# Mutations in a nanobody modelled against a bacterial dUTPase

A leucine on one of the target's strands lay at the centre of the site, flanked by hydrophobic and charged neighbours. The target was bacterial deoxyuridine 5'-triphosphate nucleotidohydrolase (dUTPase), and the binder a nanobody. All structures and binding changes came from a computational model that scored predicted interfaces, and none was measured.

Target: MAGSLRTGIWRIGKIEAPLPEYMTSGAAGVDLCAAIAQPLEISPRERVLVSTGLGVAVPPGFEGQVRPRSGLAVRSGITVLNSPGTIDSDYRGELRVALVNLGGESVMIEPLERIAQLVVTPVVQVVWDLLRTGADDLPIGETTERGAGGFGHTGRKTDRIPD

Starting nanobody: QVQLVESGGGSVQAGGSLRLSCAASGYTLSTLVTGWFRQAPGKEREGVAALNAGEGLTYYADSVKGRFTVSLDNAKNTVYLQMNSLKPEDTALYYCAAIRAVGIVTADEEDYDYWGQGTQVTVSA

Co-folded model of the target and the binder:
Amino acid sequence: MAGSLRTGIWRIGKIEAPLPEYMTSGAAGVDLCAAIAQPLEISPRERVLVSTGLGVAVPPGFEGQVRPRSGLAVRSGITVLNSPGTIDSDYRGELRVALVNLGGESVMIEPLERIAQLVVTPVVQVVWDLLRTGADDLPIGETTERGAGGFGHTGRKTDRIPD
Amino acid sequence: QVQLVESGGGSVQAGGSLRLSCAASGYTLSTLVTGWFRQAPGKEREGVAALNAGEGLTYYADSVKGRFTVSLDNAKNTVYLQMNSLKPEDTALYYCAAIRAVGIVTADEEDYDYWGQGTQVTVSA
Repeated sequence: MAGSLRTGIWRIGKIEAPLPEYMTSGAAGVDLCAAIAQPLEISPRERVLVSTGLGVAVPPGFEGQVRPRSGLAVRSGITVLNSPGTIDSDYRGELRVALVNLGGESVMIEPLERIAQLVVTPVVQVVWDLLRTGADDLPIGETTERGAGGFGHTGRKTDRIPD
Repeated sequence: QVQLVESGGGSVQAGGSLRLSCAASGYTLSTLVTGWFRQAPGKEREGVAALNAGEGLTYYADSVKGRFTVSLDNAKNTVYLQMNSLKPEDTALYYCAAIRAVGIVTADEEDYDYWGQGTQVTVSA
């Protein structure tokens, strides 16, 4: 099946969460549900590690990323603390979601509510070539026009304000 | 703010028993996952027991299973570690730890946010 990746999934624990599905044909991720027995209250600035009841065997050459659900983030201020939470291809533990409430009010999470999404994406491992550096701390032989220019490097007009 | 205070450590002969206590303030332990960790001299800290009392989940390391029991007293907001049939190898500084977590019991110290200062247990041959 073109464009799909066969990926092992198994259940962990007592609470049976639904298997994640793409909600639309264009969805980038599948939703992860809270595998909890009782409603969970998350106070402002509180963080809670939440069970998904699932393990996933991400194939070699890929990583899993645990990301916030946009609706939960926008409406309630609930996000994933370590987003994107990386799931290595050799990880066989439970997918767990570290939720944090960045909103001003307490939020209730119901059993089996969708609390995060999982995106599986290609990834490459680096093999380092250790470069020598010059007196300017730039790499010898791999310089660019940007150089060490970072945030805002190309960003503003200085000599024309005000016109 | 959660504060955890361990007590009940001391010296005992091999084969004896001790009960460690972890009293909490600032949060109700029945809503947390509590773990017991130990560090022997020159060794890395290891998880020995954990309790998710609200969901009835427990963990025991193989080295202590059948000898150690973890429990919660809700009225005193205190977790206990009952240690029976103690061995010299159980000699260590014992820590209580807690994390706000749901659906989980864990012995991985990197998961835990709140830590006590530790109580010493010494088991003589």

Numbering is sequential along each chain. The binder's CDR3 paired its backbone with that leucine, target Leu49, and with Ser51. Each trial mutated the parent, the best design up to that point.

## Trial 1: p.Thr106Gln

Binder Thr106, in CDR3, only grazed target Arg96. With glutamine, the modelled interface improved, giving a new parent. Gln106 hydrogen-bonded to Arg96 through its backbone, so the gain may reflect loop positioning. Binder Asp111 lost its salt bridge to Arg96, and binder Arg100 its packing against target Glu46.

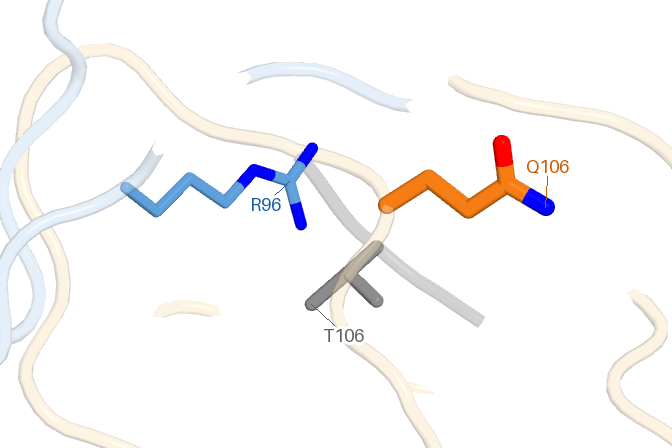
The p.Thr106Gln mutation beside target Arg96, with the old side chain gray, the new one orange and the target blue. In every panel, a dashed line is a polar contact in that particular model; some don't hold up in repeat predictions, and the text doesn't count them.

## Trial 2: p.Val102Phe + p.Ile104Asp

In CDR3, Val102 packed against target Ile36 and Leu40 and paired its backbone with Leu49 and Ser51. Binder Ile104 rested on target Leu49, Val50, Ser51 and Arg96. Predicted binding was far weaker, with no reliable pose. Aspartate may have suited that largely hydrophobic patch poorly, but neither mutation was tested alone.

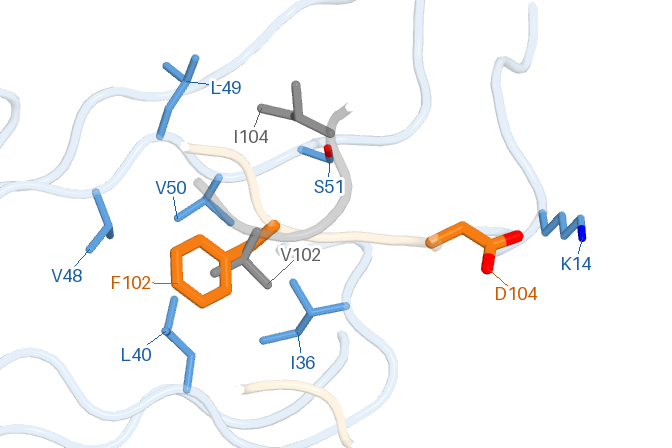
The p.Val102Phe + p.Ile104Asp pair near target Ile36, Leu40, Leu49 and Ser51.

## Trial 3: p.Val102Trp

Tryptophan replaced the binder valine lying against target Ile36 and Leu40. It came out ahead in the prediction and was kept. Trp102 preserved the packing and backbone pairing and hydrogen-bonded to the target's Gln38 backbone, an indole offering both bulk and a donor, which plausibly explained the gain. Binder Glu55 also reached the target's Ala37 backbone, and Arg100 regained its Glu46 packing.

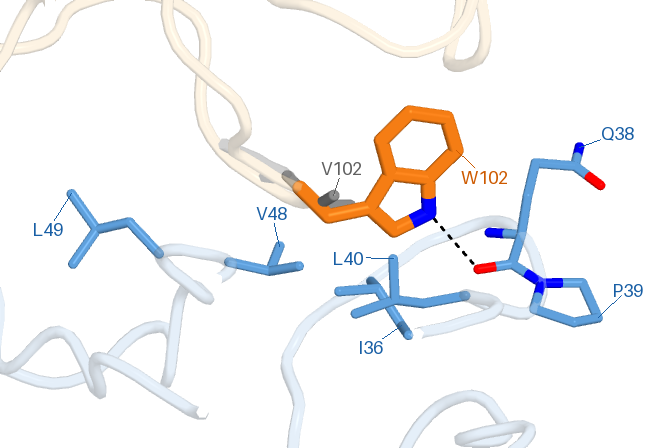
The p.Val102Trp mutation with target Ile36, Gln38 and Leu40.

## Trial 4: p.Arg100Pro

CDR3's Arg100 salt-bridged target Glu46, packed against Glu46 and Val48, and hydrogen-bonded to the backbones of Glu41 and Leu49. Proline was predicted to impair binding severely, and the model found no convincing pose. Lacking both charge and a backbone NH, it probably could not sustain this network.

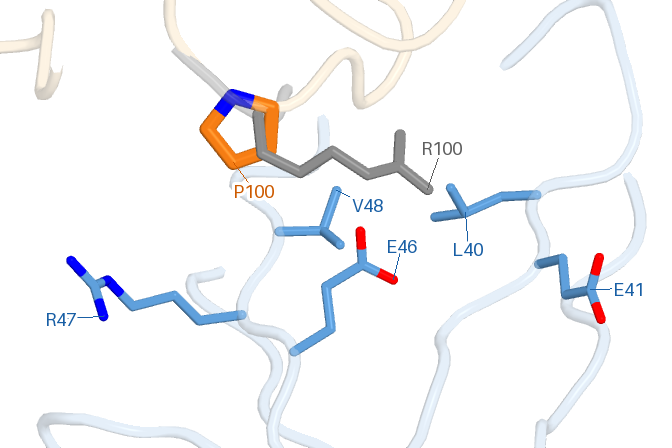
The p.Arg100Pro variant, laid onto the parent's pose, near target Glu41, Glu46 and Val48.

## Trial 5: p.Arg100Lys + p.Trp102Val

These mutations replaced the binder arginine bridging target Glu46 and the tryptophan bonded to target Gln38. The variant was far inferior by the score. Lys100 kept the salt bridge and Val102 the packing, but hydrogen bonds to the target backbone at Glu41, Gln38 and, from binder Glu55, Ala37 disappeared. Charge and hydrophobic contact alone seemed insufficient, though each mutation's share was unresolved.

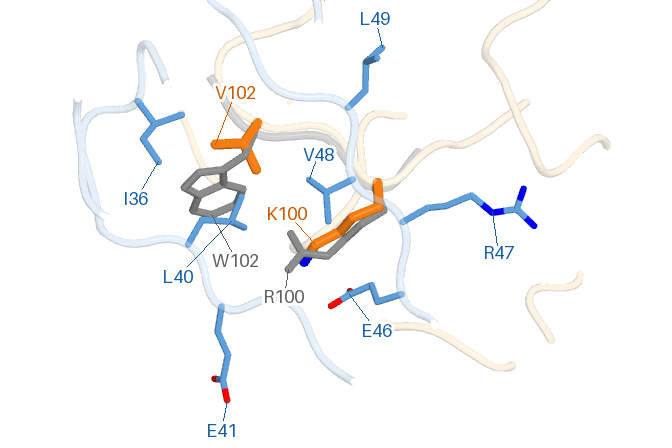
The p.Arg100Lys + p.Trp102Val pair with target Ile36, Leu40, Glu41 and Glu46.

## Trial 6: p.Arg100Thr + p.Asp113Gly

Binder Arg100 engaged target Glu46, while Asp113, also in CDR3, salt-bridged target Arg47. The modelled interface deteriorated sharply, leaving no dependable pose. Removing both charge pairs was a plausible cause.

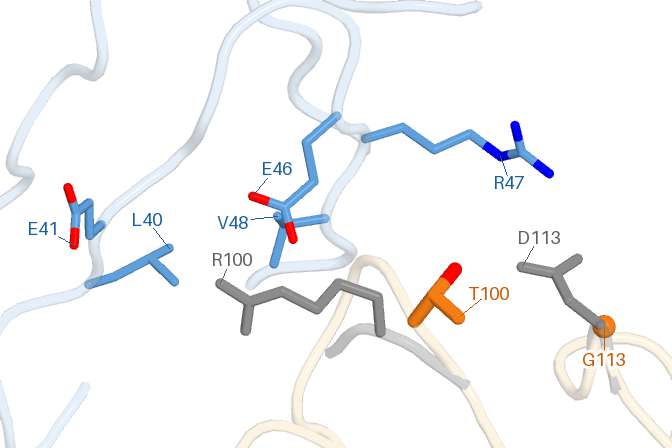
The p.Arg100Thr + p.Asp113Gly variant, laid onto the parent's pose, near target Glu46 and Arg47.

## Trial 7: p.Thr31Arg + p.Ile104Met

Thr31, in CDR1, had no stable target contact, and binder Ile104 covered target Leu49, Val50, Ser51 and Arg96. Predicted binding was stronger, and both mutations were carried forward. Arg31 salt-bridged target Glu41 and Glu46 and hydrogen-bonded to the Glu41 backbone. Met104 kept isoleucine's partners, and binder Glu55 now packed against target Gln38. Either the added charge or methionine's flexibility could have helped.

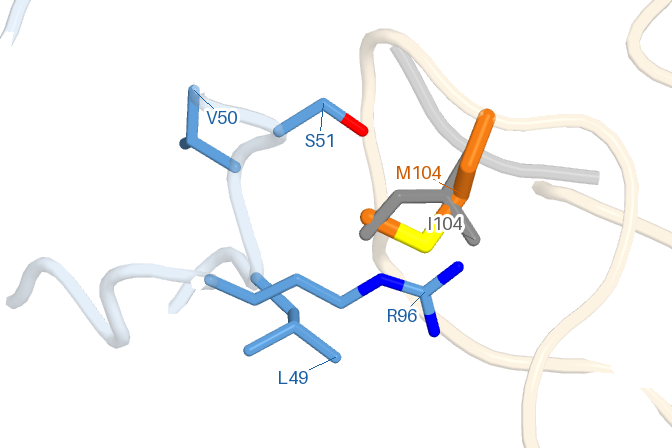
The p.Ile104Met mutation with target Leu49, Val50, Ser51 and Arg96.

## Trial 8: p.Glu55Thr

Glu55, in CDR2, hydrogen-bonded to the backbone of target loop residues Ala37 and Gln38 and packed against Gln38. Threonine came out far behind in the prediction, without a trustworthy pose. It probably lacked the reach and carboxylate needed to engage that loop.

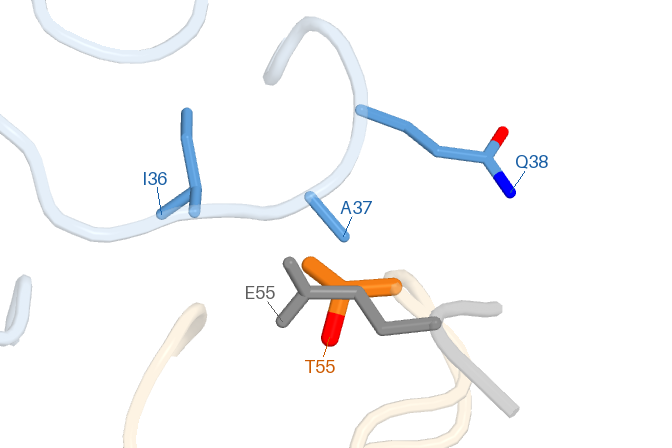
The p.Glu55Thr mutation near target Ile36, Ala37 and Gln38.

## Trial 9: p.Asp108Ser

Asp108, in CDR3, made only marginal contact with target Arg96. Predicted binding was essentially unchanged, and the parent was retained. Ser108 had no persistent partner, suggesting a peripheral position.

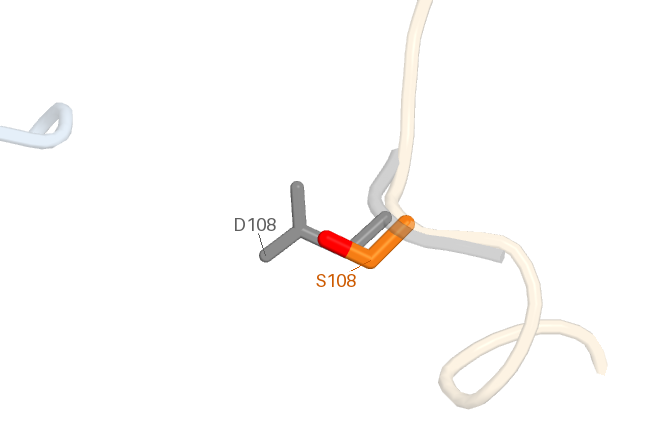
The p.Asp108Ser mutation, with no target residue close enough to draw.

## Trial 10: p.Glu55Asp + p.Ile99Val

Binder Glu55 held the target's Ala37–Gln38 backbone, whereas CDR3's Ile99 just brushed target Leu49. Together, the mutations were predicted to impair binding greatly, and no credible pose emerged. Aspartate kept the charge but may have been too short, although a contribution from Val99 could not be excluded.

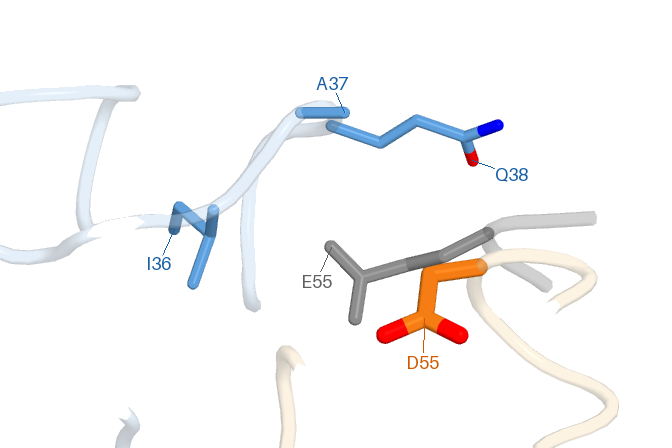
The p.Glu55Asp mutation near target Ile36, Ala37 and Gln38.

## Trial 11: p.Arg31His

Binder Arg31 bridged target Glu41 and Glu46. Histidine was about level by the score and was not adopted. His31 made no lasting contact, so the arginine's salt bridges appeared dispensable. This hinted that Met104 mattered more in trial 7, without establishing it.

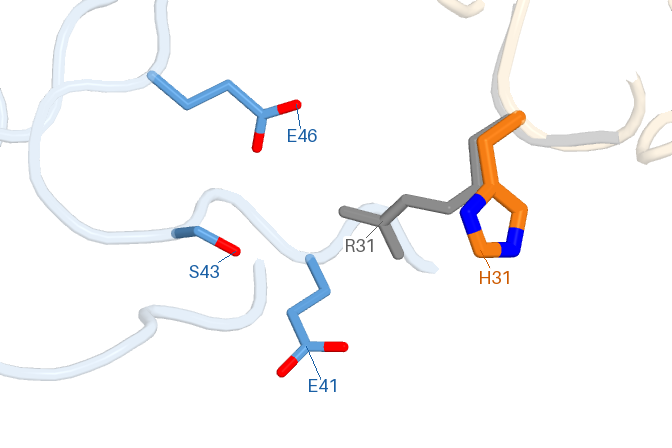
The p.Arg31His mutation near target Glu41, Ser43 and Glu46.

## Trial 12: p.Glu55Leu

Leucine replaced the binder glutamate bonded to target Ala37 and Gln38. Predicted binding was much weaker, and the pose became uncertain. Leucine's side chain cannot hydrogen-bond. With the threonine and aspartate results, this suggested a need for both length and a polar tip.

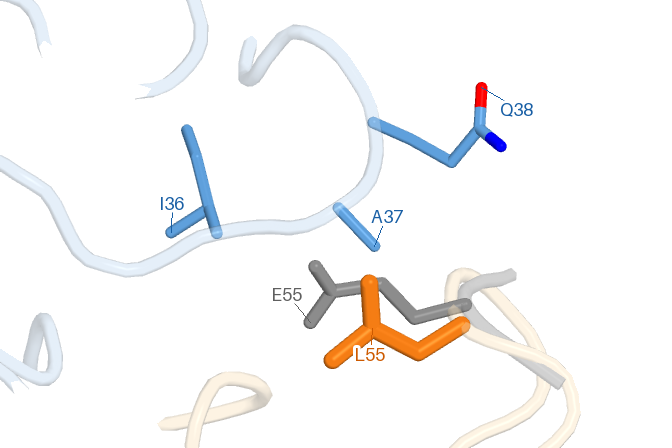
The p.Glu55Leu variant, laid onto the parent's pose, near target Ala37 and Gln38.

## Trial 13: p.Ala101Ile

Ala101, in CDR3, sat against target Leu49. With isoleucine, the modelled interface deteriorated markedly. Ile101 additionally touched target Arg96, which regained its salt bridge with binder Asp111. However, binder Tyr27 lost its hydrogen bond to target Glu46, and binder Arg31 and Arg100 each lost an interaction with target Glu41. The branched side chain may have shifted the binder's seating.

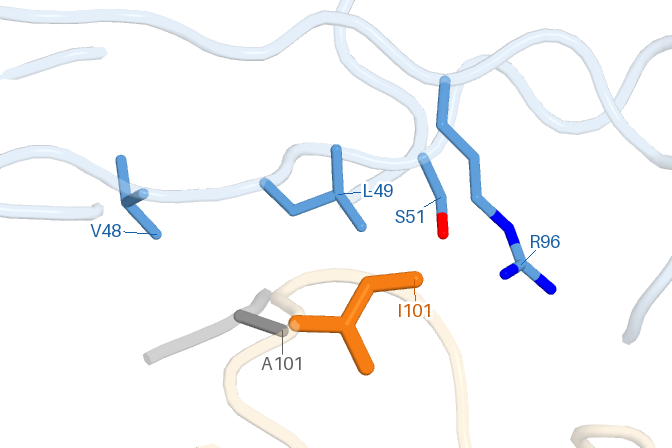
The p.Ala101Ile mutation with target Val48, Leu49, Ser51 and Arg96.

## Trial 14: p.Asp113Glu

In this parent, binder Asp113 scarcely reached target Arg47. Glutamate made little difference to predicted binding, so the parent stayed. The longer Glu113 salt-bridged Arg47, but target Glu41 lost its salt bridge to binder Arg31 and its hydrogen bond to binder Arg100. These changes may have cancelled out.

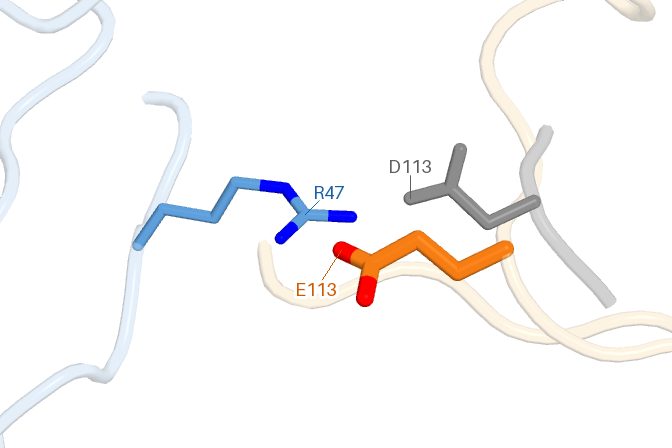
The p.Asp113Glu mutation beside target Arg47.

## Trial 15: p.Gly103Asp

The backbone of Gly103, in CDR3, hydrogen-bonded to target Ser51. Aspartate fell far behind in the prediction and yielded no well-defined pose. A charged side chain may have crowded the strand or disfavored a conformation accessible to glycine.

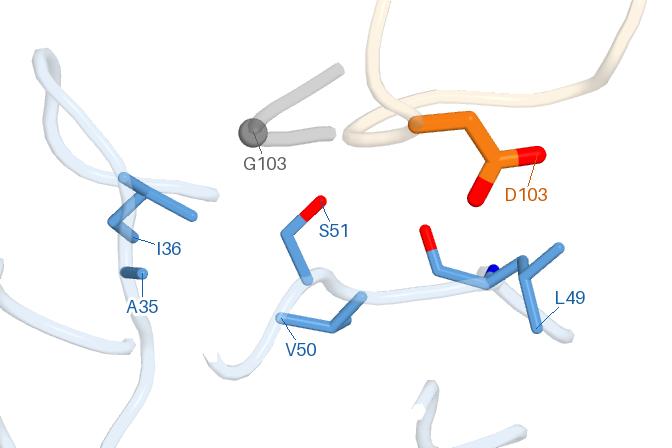
The p.Gly103Asp variant, laid onto the parent's pose, near target Ile36, Val50 and Ser51.

## Final design and the target's preferences

The best design, from trial 7, carried p.Thr31Arg + p.Val102Trp + p.Ile104Met + p.Thr106Gln. It was far superior to the start by the score, with a confidently predicted interface.

Final nanobody: QVQLVESGGGSVQAGGSLRLSCAASGYTLSRLVTGWFRQAPGKEREGVAALNAGEGLTYYADSVKGRFTVSLDNAKNTVYLQMNSLKPEDTALYYCAAIRAWGMVQADEEDYDYWGQGTQVTVSA

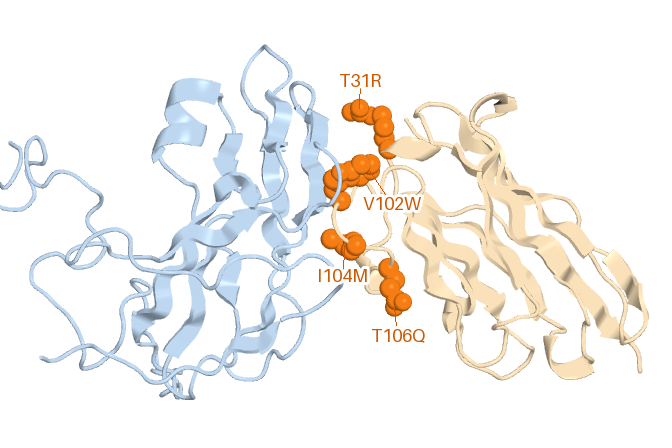
The final complex, with the target pale blue, the binder pale orange and side chains differing from the start as orange spheres.

The predictions favored a CDR3 paired with target Leu49 and Ser51, with small residues at binder positions 101 and 103. Around this core, they favored Arg100 facing target Glu46, a bulky hydrogen-bond donor such as Trp102 beside target Ile36, Gln38 and Leu40, and a hydrophobic residue such as Met104 over the strand. Gln106 was preferred to threonine near target Arg96, and Glu55 appeared to supply the long, polar side chain suited to the target's Ala37–Gln38 loop.

Binder positions 31, 108 and 113 tolerated the single mutations tried, and extra salt bridges did not reliably strengthen predicted binding. The predictions argued against shortening Glu55 or making it nonpolar, replacing Arg100, enlarging Ala101 or Gly103 and, on evidence from a double mutant only, placing an acid at position 104.